Client: What surface does the binder cover on this target, a mannose-6-phosphate isomerase type II C-terminal domain-containing protein from Thermoprotei? The starting design is an 83-residue minibinder.

Target: MIPRRIIDQAAKVSFSGDFIVFELYRKFIKRKRSLRINSIIIKPGKKIERNIERNYEHIYYVVEGVGKVECPELGKTMLLEPLLLMYIPVALKHTITNTGTTNLHIIDLILVG

Starting binder: DEDEDEDEDEEDEEELAEARDEQRREVRKLLRNLGKWRNARFVFVDDVDPEVARLMYARARAALRVLERVLRRRARREERRRR

Computed backbone of the complex, before any changes:
Amino acid sequence: MIPRRIIDQAAKVSFSGDFIVFELYRKFIKRKRSLRINSIIIKPGKKIERNIERNYEHIYYVVEGVGKVECPELGKTMLLEPLLLMYIPVALKHTITNTGTTNLHIIDLILVG
Amino acid sequence: DEDEDEDEDEEDEEELAEARDEQRREVRKLLRNLGKWRNARFVFVDDVDPEVARLMYARARAALRVLERVLRRRARREERRRR
């Protein structure tokens, strides 16, 4: 039951003791497509749960750190390491966990359309 | 320095300030290493047909180019304000 202290769908900043999400860039093209780029920083041993979003695709770019993405619906776990781009299709529930001893920094490319 | 919106929630203000400081530090690291994304490996959590894979990779690269330009522009603007 995440987030621990943060609810946010449109805010520029989401935080808890576990993770930080900052909006770096947003461009909205009326009803056709949009691009949002967020920075996600997950503390060692912590995780962030990503709920199903209507029309959002995610591409994660790992800047620094190590971790994993777990997708229960697919029965899959994918490892994260620096310089990895990972595509997450729409409506796929997943959890990102920092399995390392330093911060896990991910750029979240959020695509609609 | 940053144009930050306040969220209306019950979170600790001190915790929020620390989170923003940490985010700024990580963004500076990103700015110093912007070109490295061009060597990134692309993976899929689910099977996709090759044409979808190619399209998504192109979209990822386009988005990262946008981010690179935005962060560089912000860095140049910050430089001008110092002098």

Consultant: It covers a largely hydrophobic spread of strands. The binder's first helix runs over target F15, I20 and F22, its second crosses I59, L109 and Y25, and a short strand between them pairs with target L83 to Y87. All structures here are computed, and calculation rather than measurement decides whether a mutation strengthens, weakens or maintains binding.

Client: What does E11A do, early in the first helix?

Consultant: It is predicted to be harmless, and the starting design remains the running best. Neither glutamate nor alanine holds a lasting contact with the target.

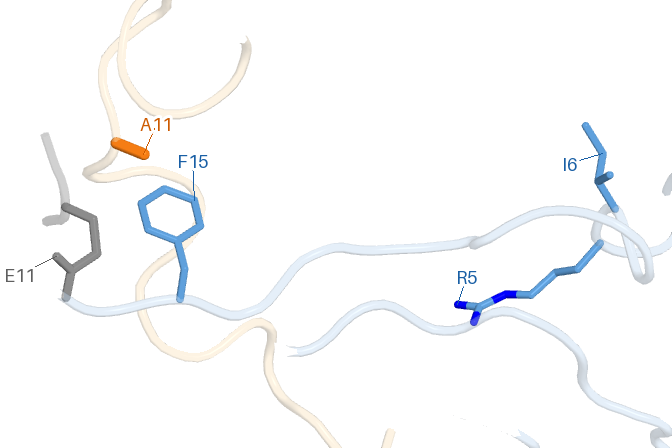
E11A near target R5, I6 and F15, with the old side chain gray, the new one orange and target residues blue. In every panel, a dashed line is a polar contact in that particular model; the discussion ignores those that don't recur across predictions.

Client: And E26N with R41Q?

Consultant: The predicted effect is neutral, so neither is kept. Binder E26 rests against target I41 and H105, whereas asparagine only grazes I41. In the binder's strand, glutamine gives up R41's salt bridge to target E81 but retains the backbone hydrogen bonds to L83 and L85, which may matter more.

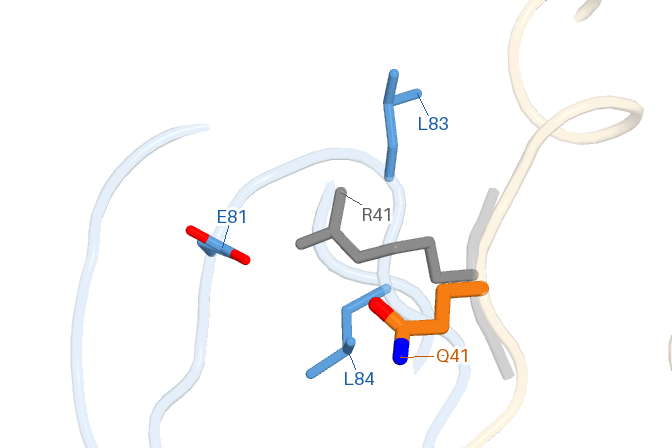
R41Q beside target E81, L83 and L84.

Client: What about reversing a first-helix charge with E22K?

Consultant: The mutant is about level by the score and is set aside. Lysine loses the glutamate's contact with target I20 and its salt bridge to K43. That ion pair seems dispensable, though a new hydrogen bond from binder N33 to target E64 may compensate.

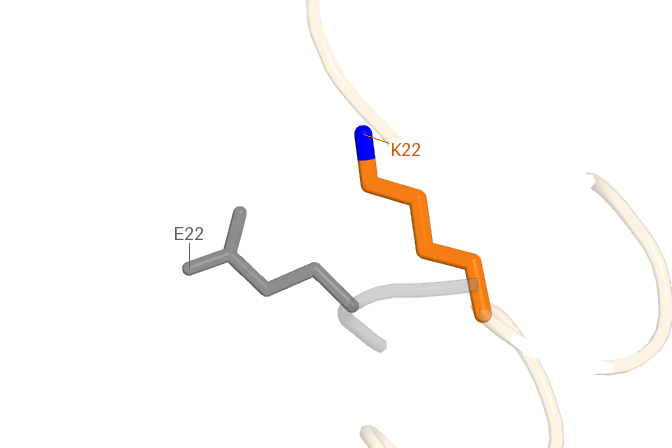
E22K, with the old binder overlaid on the new pose and no target residue near enough to draw.

Client: How does the neighboring Q23A fare?

Consultant: It is a better predicted binder and becomes the running best. Both side chains touch target F22, but now binder V27 also reaches F22 and L24, and binder E26 hydrogen-bonds to N103. A small nonpolar residue probably lets the helix settle closer against the aromatic ring.

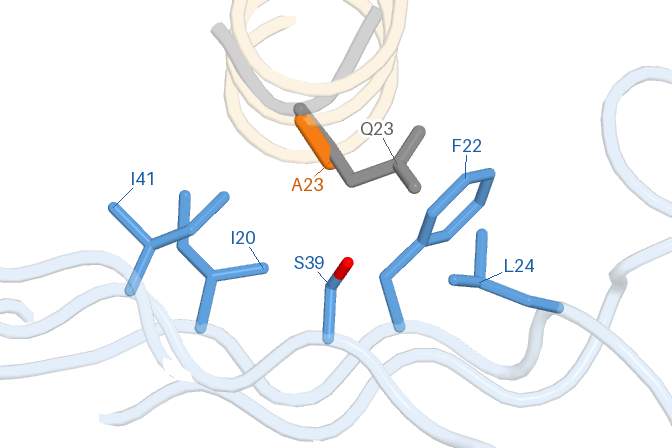
Q23A among target I20, F22, L24 and I41.

Client: Suppose we add E26Q and, in the second helix, E78I?

Consultant: That mutant is inferior by the score. Glutamine relieves E26's like-charge proximity to target E64, but loses I41, H105 and N103 and merely brushes F22. Position 78 has no stable contact either way. The binder shifts, and its E15, L16 and A19 leave target F15. Neither mutation can be blamed alone.

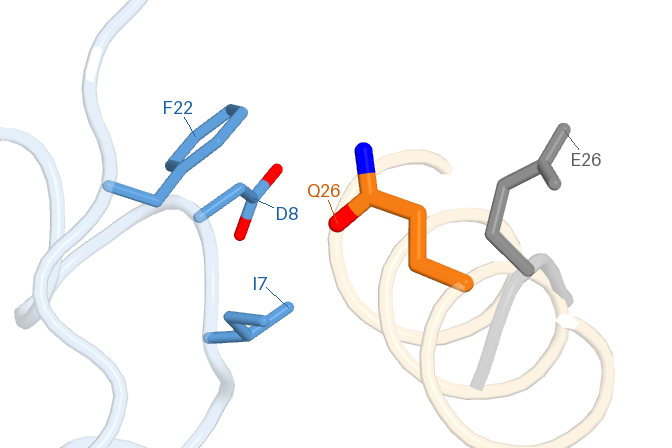
E26Q near target I7, D8 and F22, with the old binder overlaid on the new pose.

Client: What happens with R74H in the second helix?

Consultant: The predicted effect is negative. Arginine hydrogen-bonds to the backbone of target L24, while histidine finds no lasting partner, presumably because it is too short. Binder V27 also loses touch with L24.

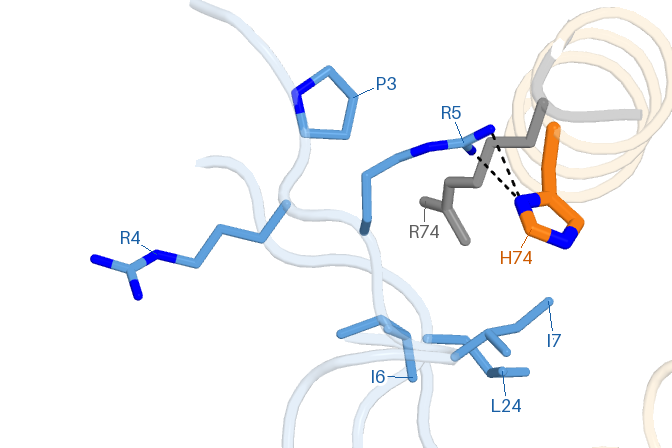
R74H beside target R5, I6, I7 and L24.

Client: And D46E, in the loop after the strand?

Consultant: Predicted binding hardly changes, so aspartate stays. Both acids lie against target L74. Next door, binder V45 trades target M78 and I88 for M86, apparently an even exchange.

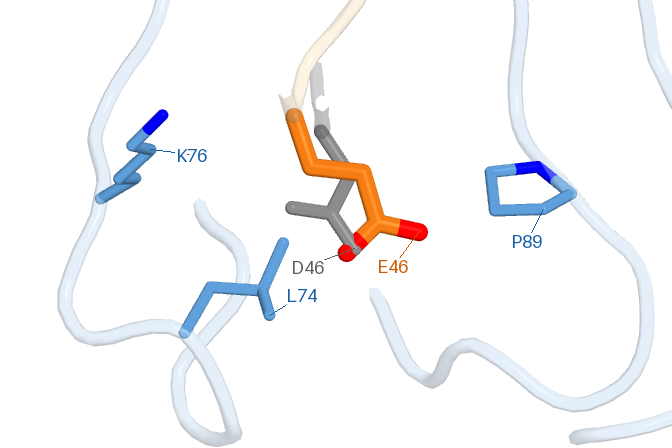
D46E near target L74, K76 and P89.

Client: How about R74F with R81P, both in the second helix?

Consultant: This is a far poorer predicted binder. Phenylalanine meets target I7 but cannot supply the hydrogen bond to L24. Position 81 has no regular partner before or after, though proline may disrupt the helix. The binder moves and loses its hold on target F15. The two mutations' shares are unresolved.

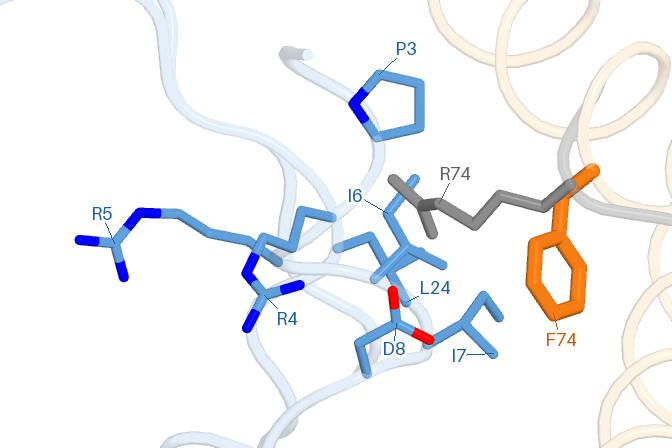
R74F near target I6, I7 and L24.

Client: What of F42M in the strand with M56L in the second helix?

Consultant: The pair is superior by the score and joins Q23A in the running best. Methionine keeps phenylalanine's contacts with target L85 and Y87 and adds I59, while leucine takes over the contact with Y87. A flexible chain beside a compact one may fit this hydrophobic patch better, but the credit belongs to the pair.

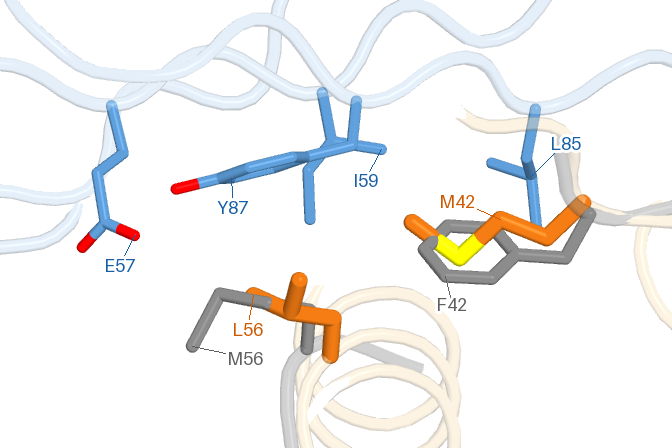
F42M and M56L with target E57, I59, L85 and Y87.

Client: And A60F, one helical turn further along?

Consultant: It is predicted to be very harmful. Alanine sits against target I59 and L85, and phenylalanine adds Y61 and L109, yet binder W37 loses its backbone hydrogen bond to Y61. The ring probably crowds a space that already fits a methyl group.

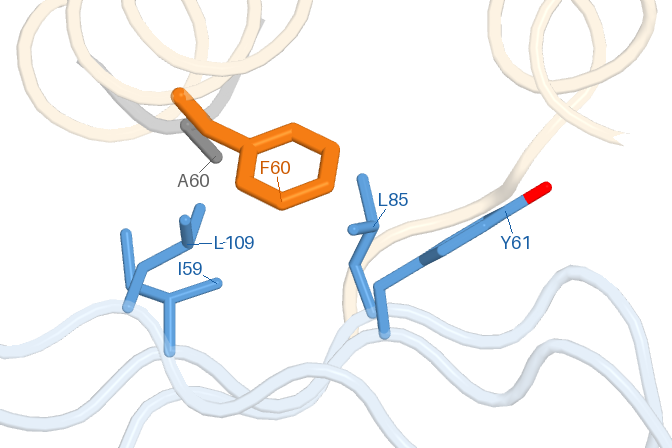
A60F among target I59, Y61, L85 and L109.

Client: What does R77E do, late in that helix?

Consultant: Its predicted effect is negligible, and it is not adopted. Arginine has no persistent partner, and glutamate only skims target R4, probably too loosely for the opposite charges to help.

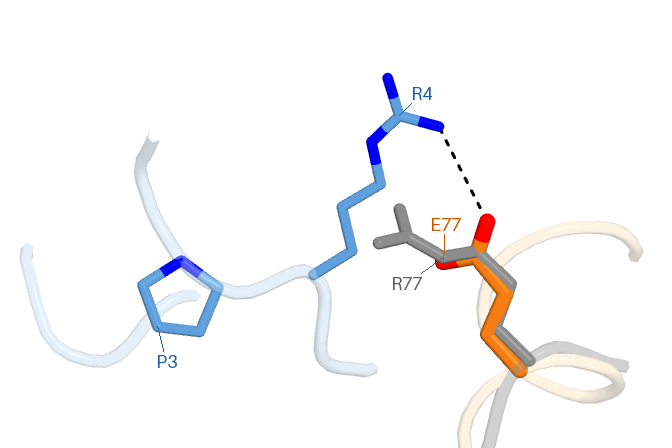
R77E near target P3 and R4.

Client: And L30S, back in the first helix?

Consultant: The mutant is a poorer predicted binder. Leucine covers target V63, whereas serine hydrogen-bonds to H105 instead. The polar link apparently cannot repay the lost hydrophobic contact.

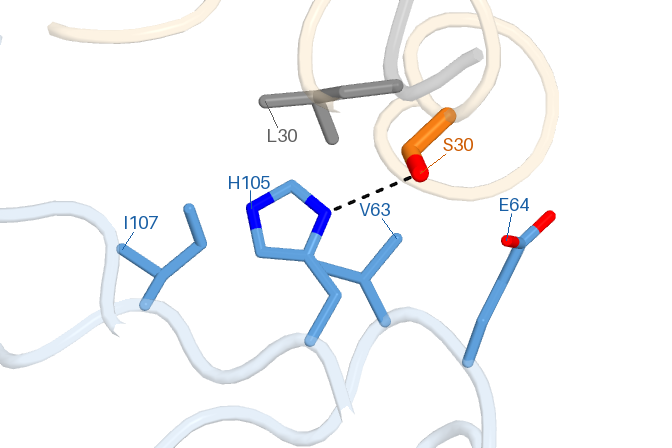
L30S beside target V63, E64, H105 and I107.

Client: What about E26A?

Consultant: It is predicted to be harmless, though the running best keeps glutamate. Alanine still touches target I41, shedding both the hydrogen bond to N103 and the repulsion from E64, which now pairs with binder K29. These changes may cancel.

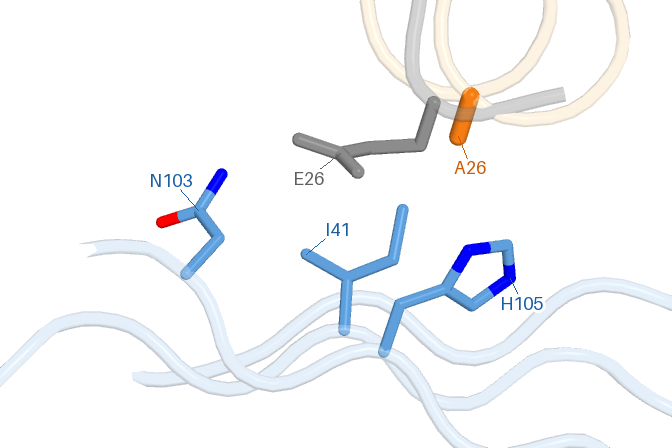
E26A with target I41, N103 and H105.

Client: How does A23S compare?

Consultant: It is inferior by the score. Serine fails to maintain alanine's contact with target F22, the binder shifts, and its L16 and A19 come off target F15. Together with the glutamine result, this suggests the site prefers a residue that is nonpolar as well as small.

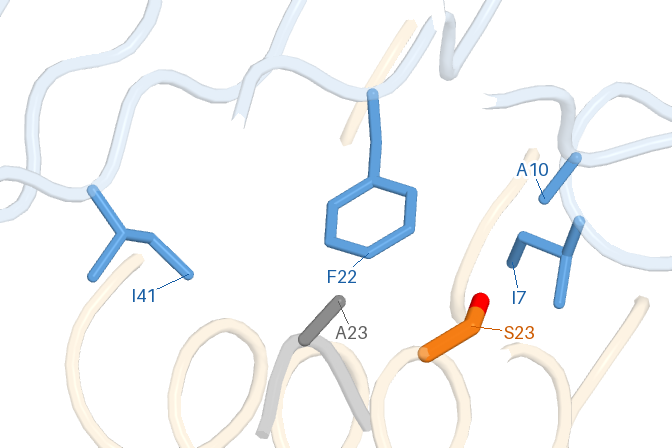
A23S near target I7, A10, F22 and I41.

Client: And L16K, earlier in the same helix?

Consultant: That is predicted to be harmful. Leucine spans target V13 and F15, while lysine retains only F15. A charged tip is probably a poor match for these greasy side chains.

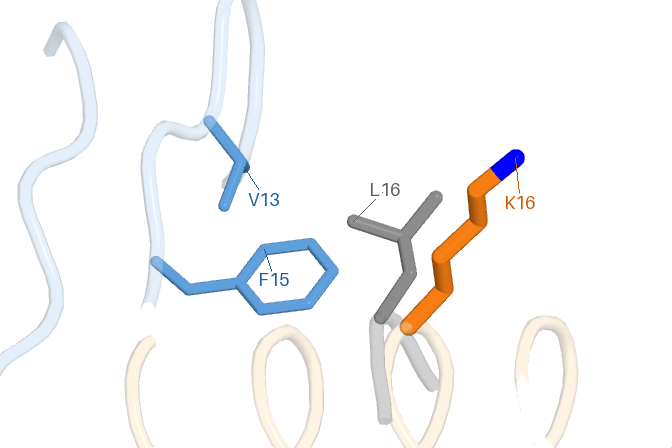
L16K against target V13 and F15.

Client: What comes of R20M, a turn away?

Consultant: The score is essentially unmoved, so arginine stays. It hydrogen-bonds to the backbone of target A11 and leans on V13, while methionine makes nonpolar contact with both. Either arrangement seems to serve.

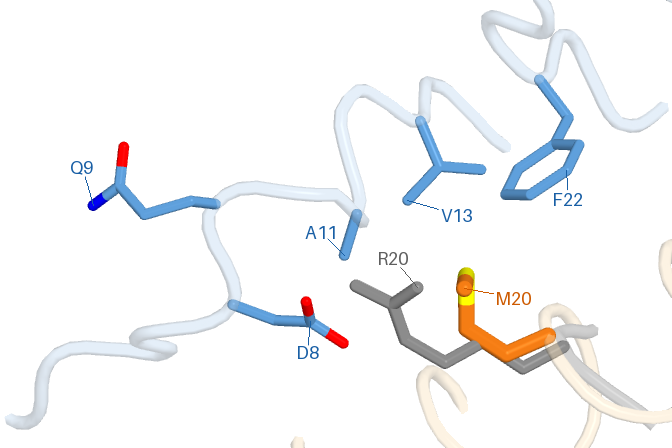
R20M near target Q9, A11, V13 and F22.

Client: What about A19E in the first helix with V52R in the second?

Consultant: Together their predicted effect is negative. Alanine touches target F15 and I20, but glutamate keeps only F15. Arginine, replacing a valine with no stable contact, gains a salt bridge to target E57 and a hydrogen bond to Y87. Putting charge on a hydrophobic patch may outweigh those gains, though neither mutation is seen alone.

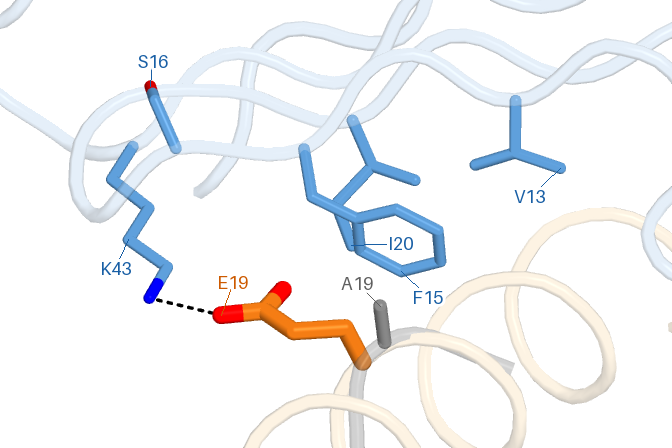
A19E among target V13, F15, I20 and K43.

Client: And L30S combined with R77E?

Consultant: The combination is a poorer predicted binder than the running best. Serine hydrogen-bonds to target E64 and H105 but again abandons V63, and position 77 holds no contact before or after. Since R77E alone is neutral and L30S alone is unfavorable, losing leucine is the likely cause.

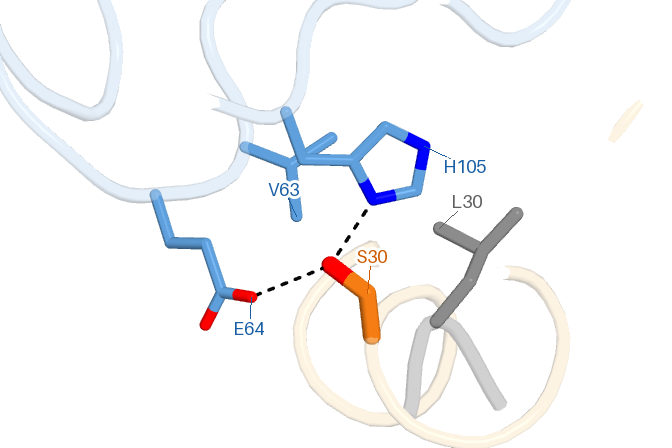
L30S near target V63, E64 and H105, with the old binder overlaid on the new pose.

Client: Which design comes out best overall?

Consultant: The one carrying Q23A, F42M and M56L. It is a far better predicted binder than the start, and its interface is modelled with confidence.

Final binder: DEDEDEDEDEEDEEELAEARDEARREVRKLLRNLGKWRNARMVFVDDVDPEVARLLYARARAALRVLERVLRRRARREERRRR

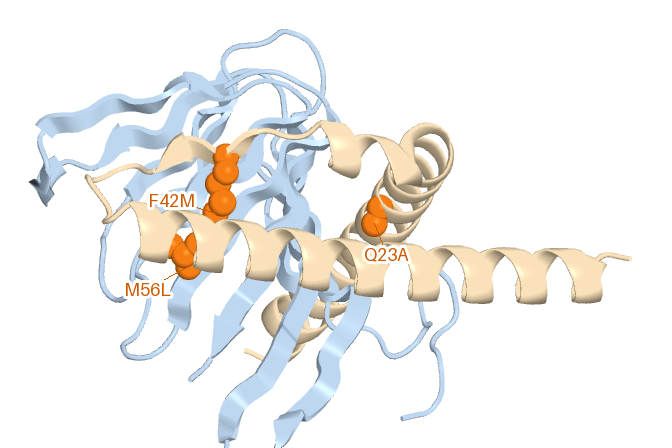
The final complex, with the target pale blue, the binder pale orange and side chains that differ from the start as orange spheres.

Client: So what does this target want from a binder?

Consultant: The predictions favor nonpolar side chains sized to their sites. In the first helix, that means L16 over target V13 and F15, A23 against F22, L30 on V63, and probably A19 by F15 and I20. Around target I59, L85 and Y87, they favor binder M42 and L56 together, with a small residue at 60.

The binder's R41 and V43 pair through their backbones with the target's strand, and its A63, L64 and L67 cover target L35, Y61, L109 and I107, though no mutant tests those three. Position 74 favors arginine, which reaches the backbone of target L24. Binder positions 11, 20, 22, 26, 46 and 77 each tolerate the single mutation tried.

The predictions argue against bulk at 60, polar or charged residues at 16, 23 and 30, and giving up a snug hydrophobic contact to gain a hydrogen bond.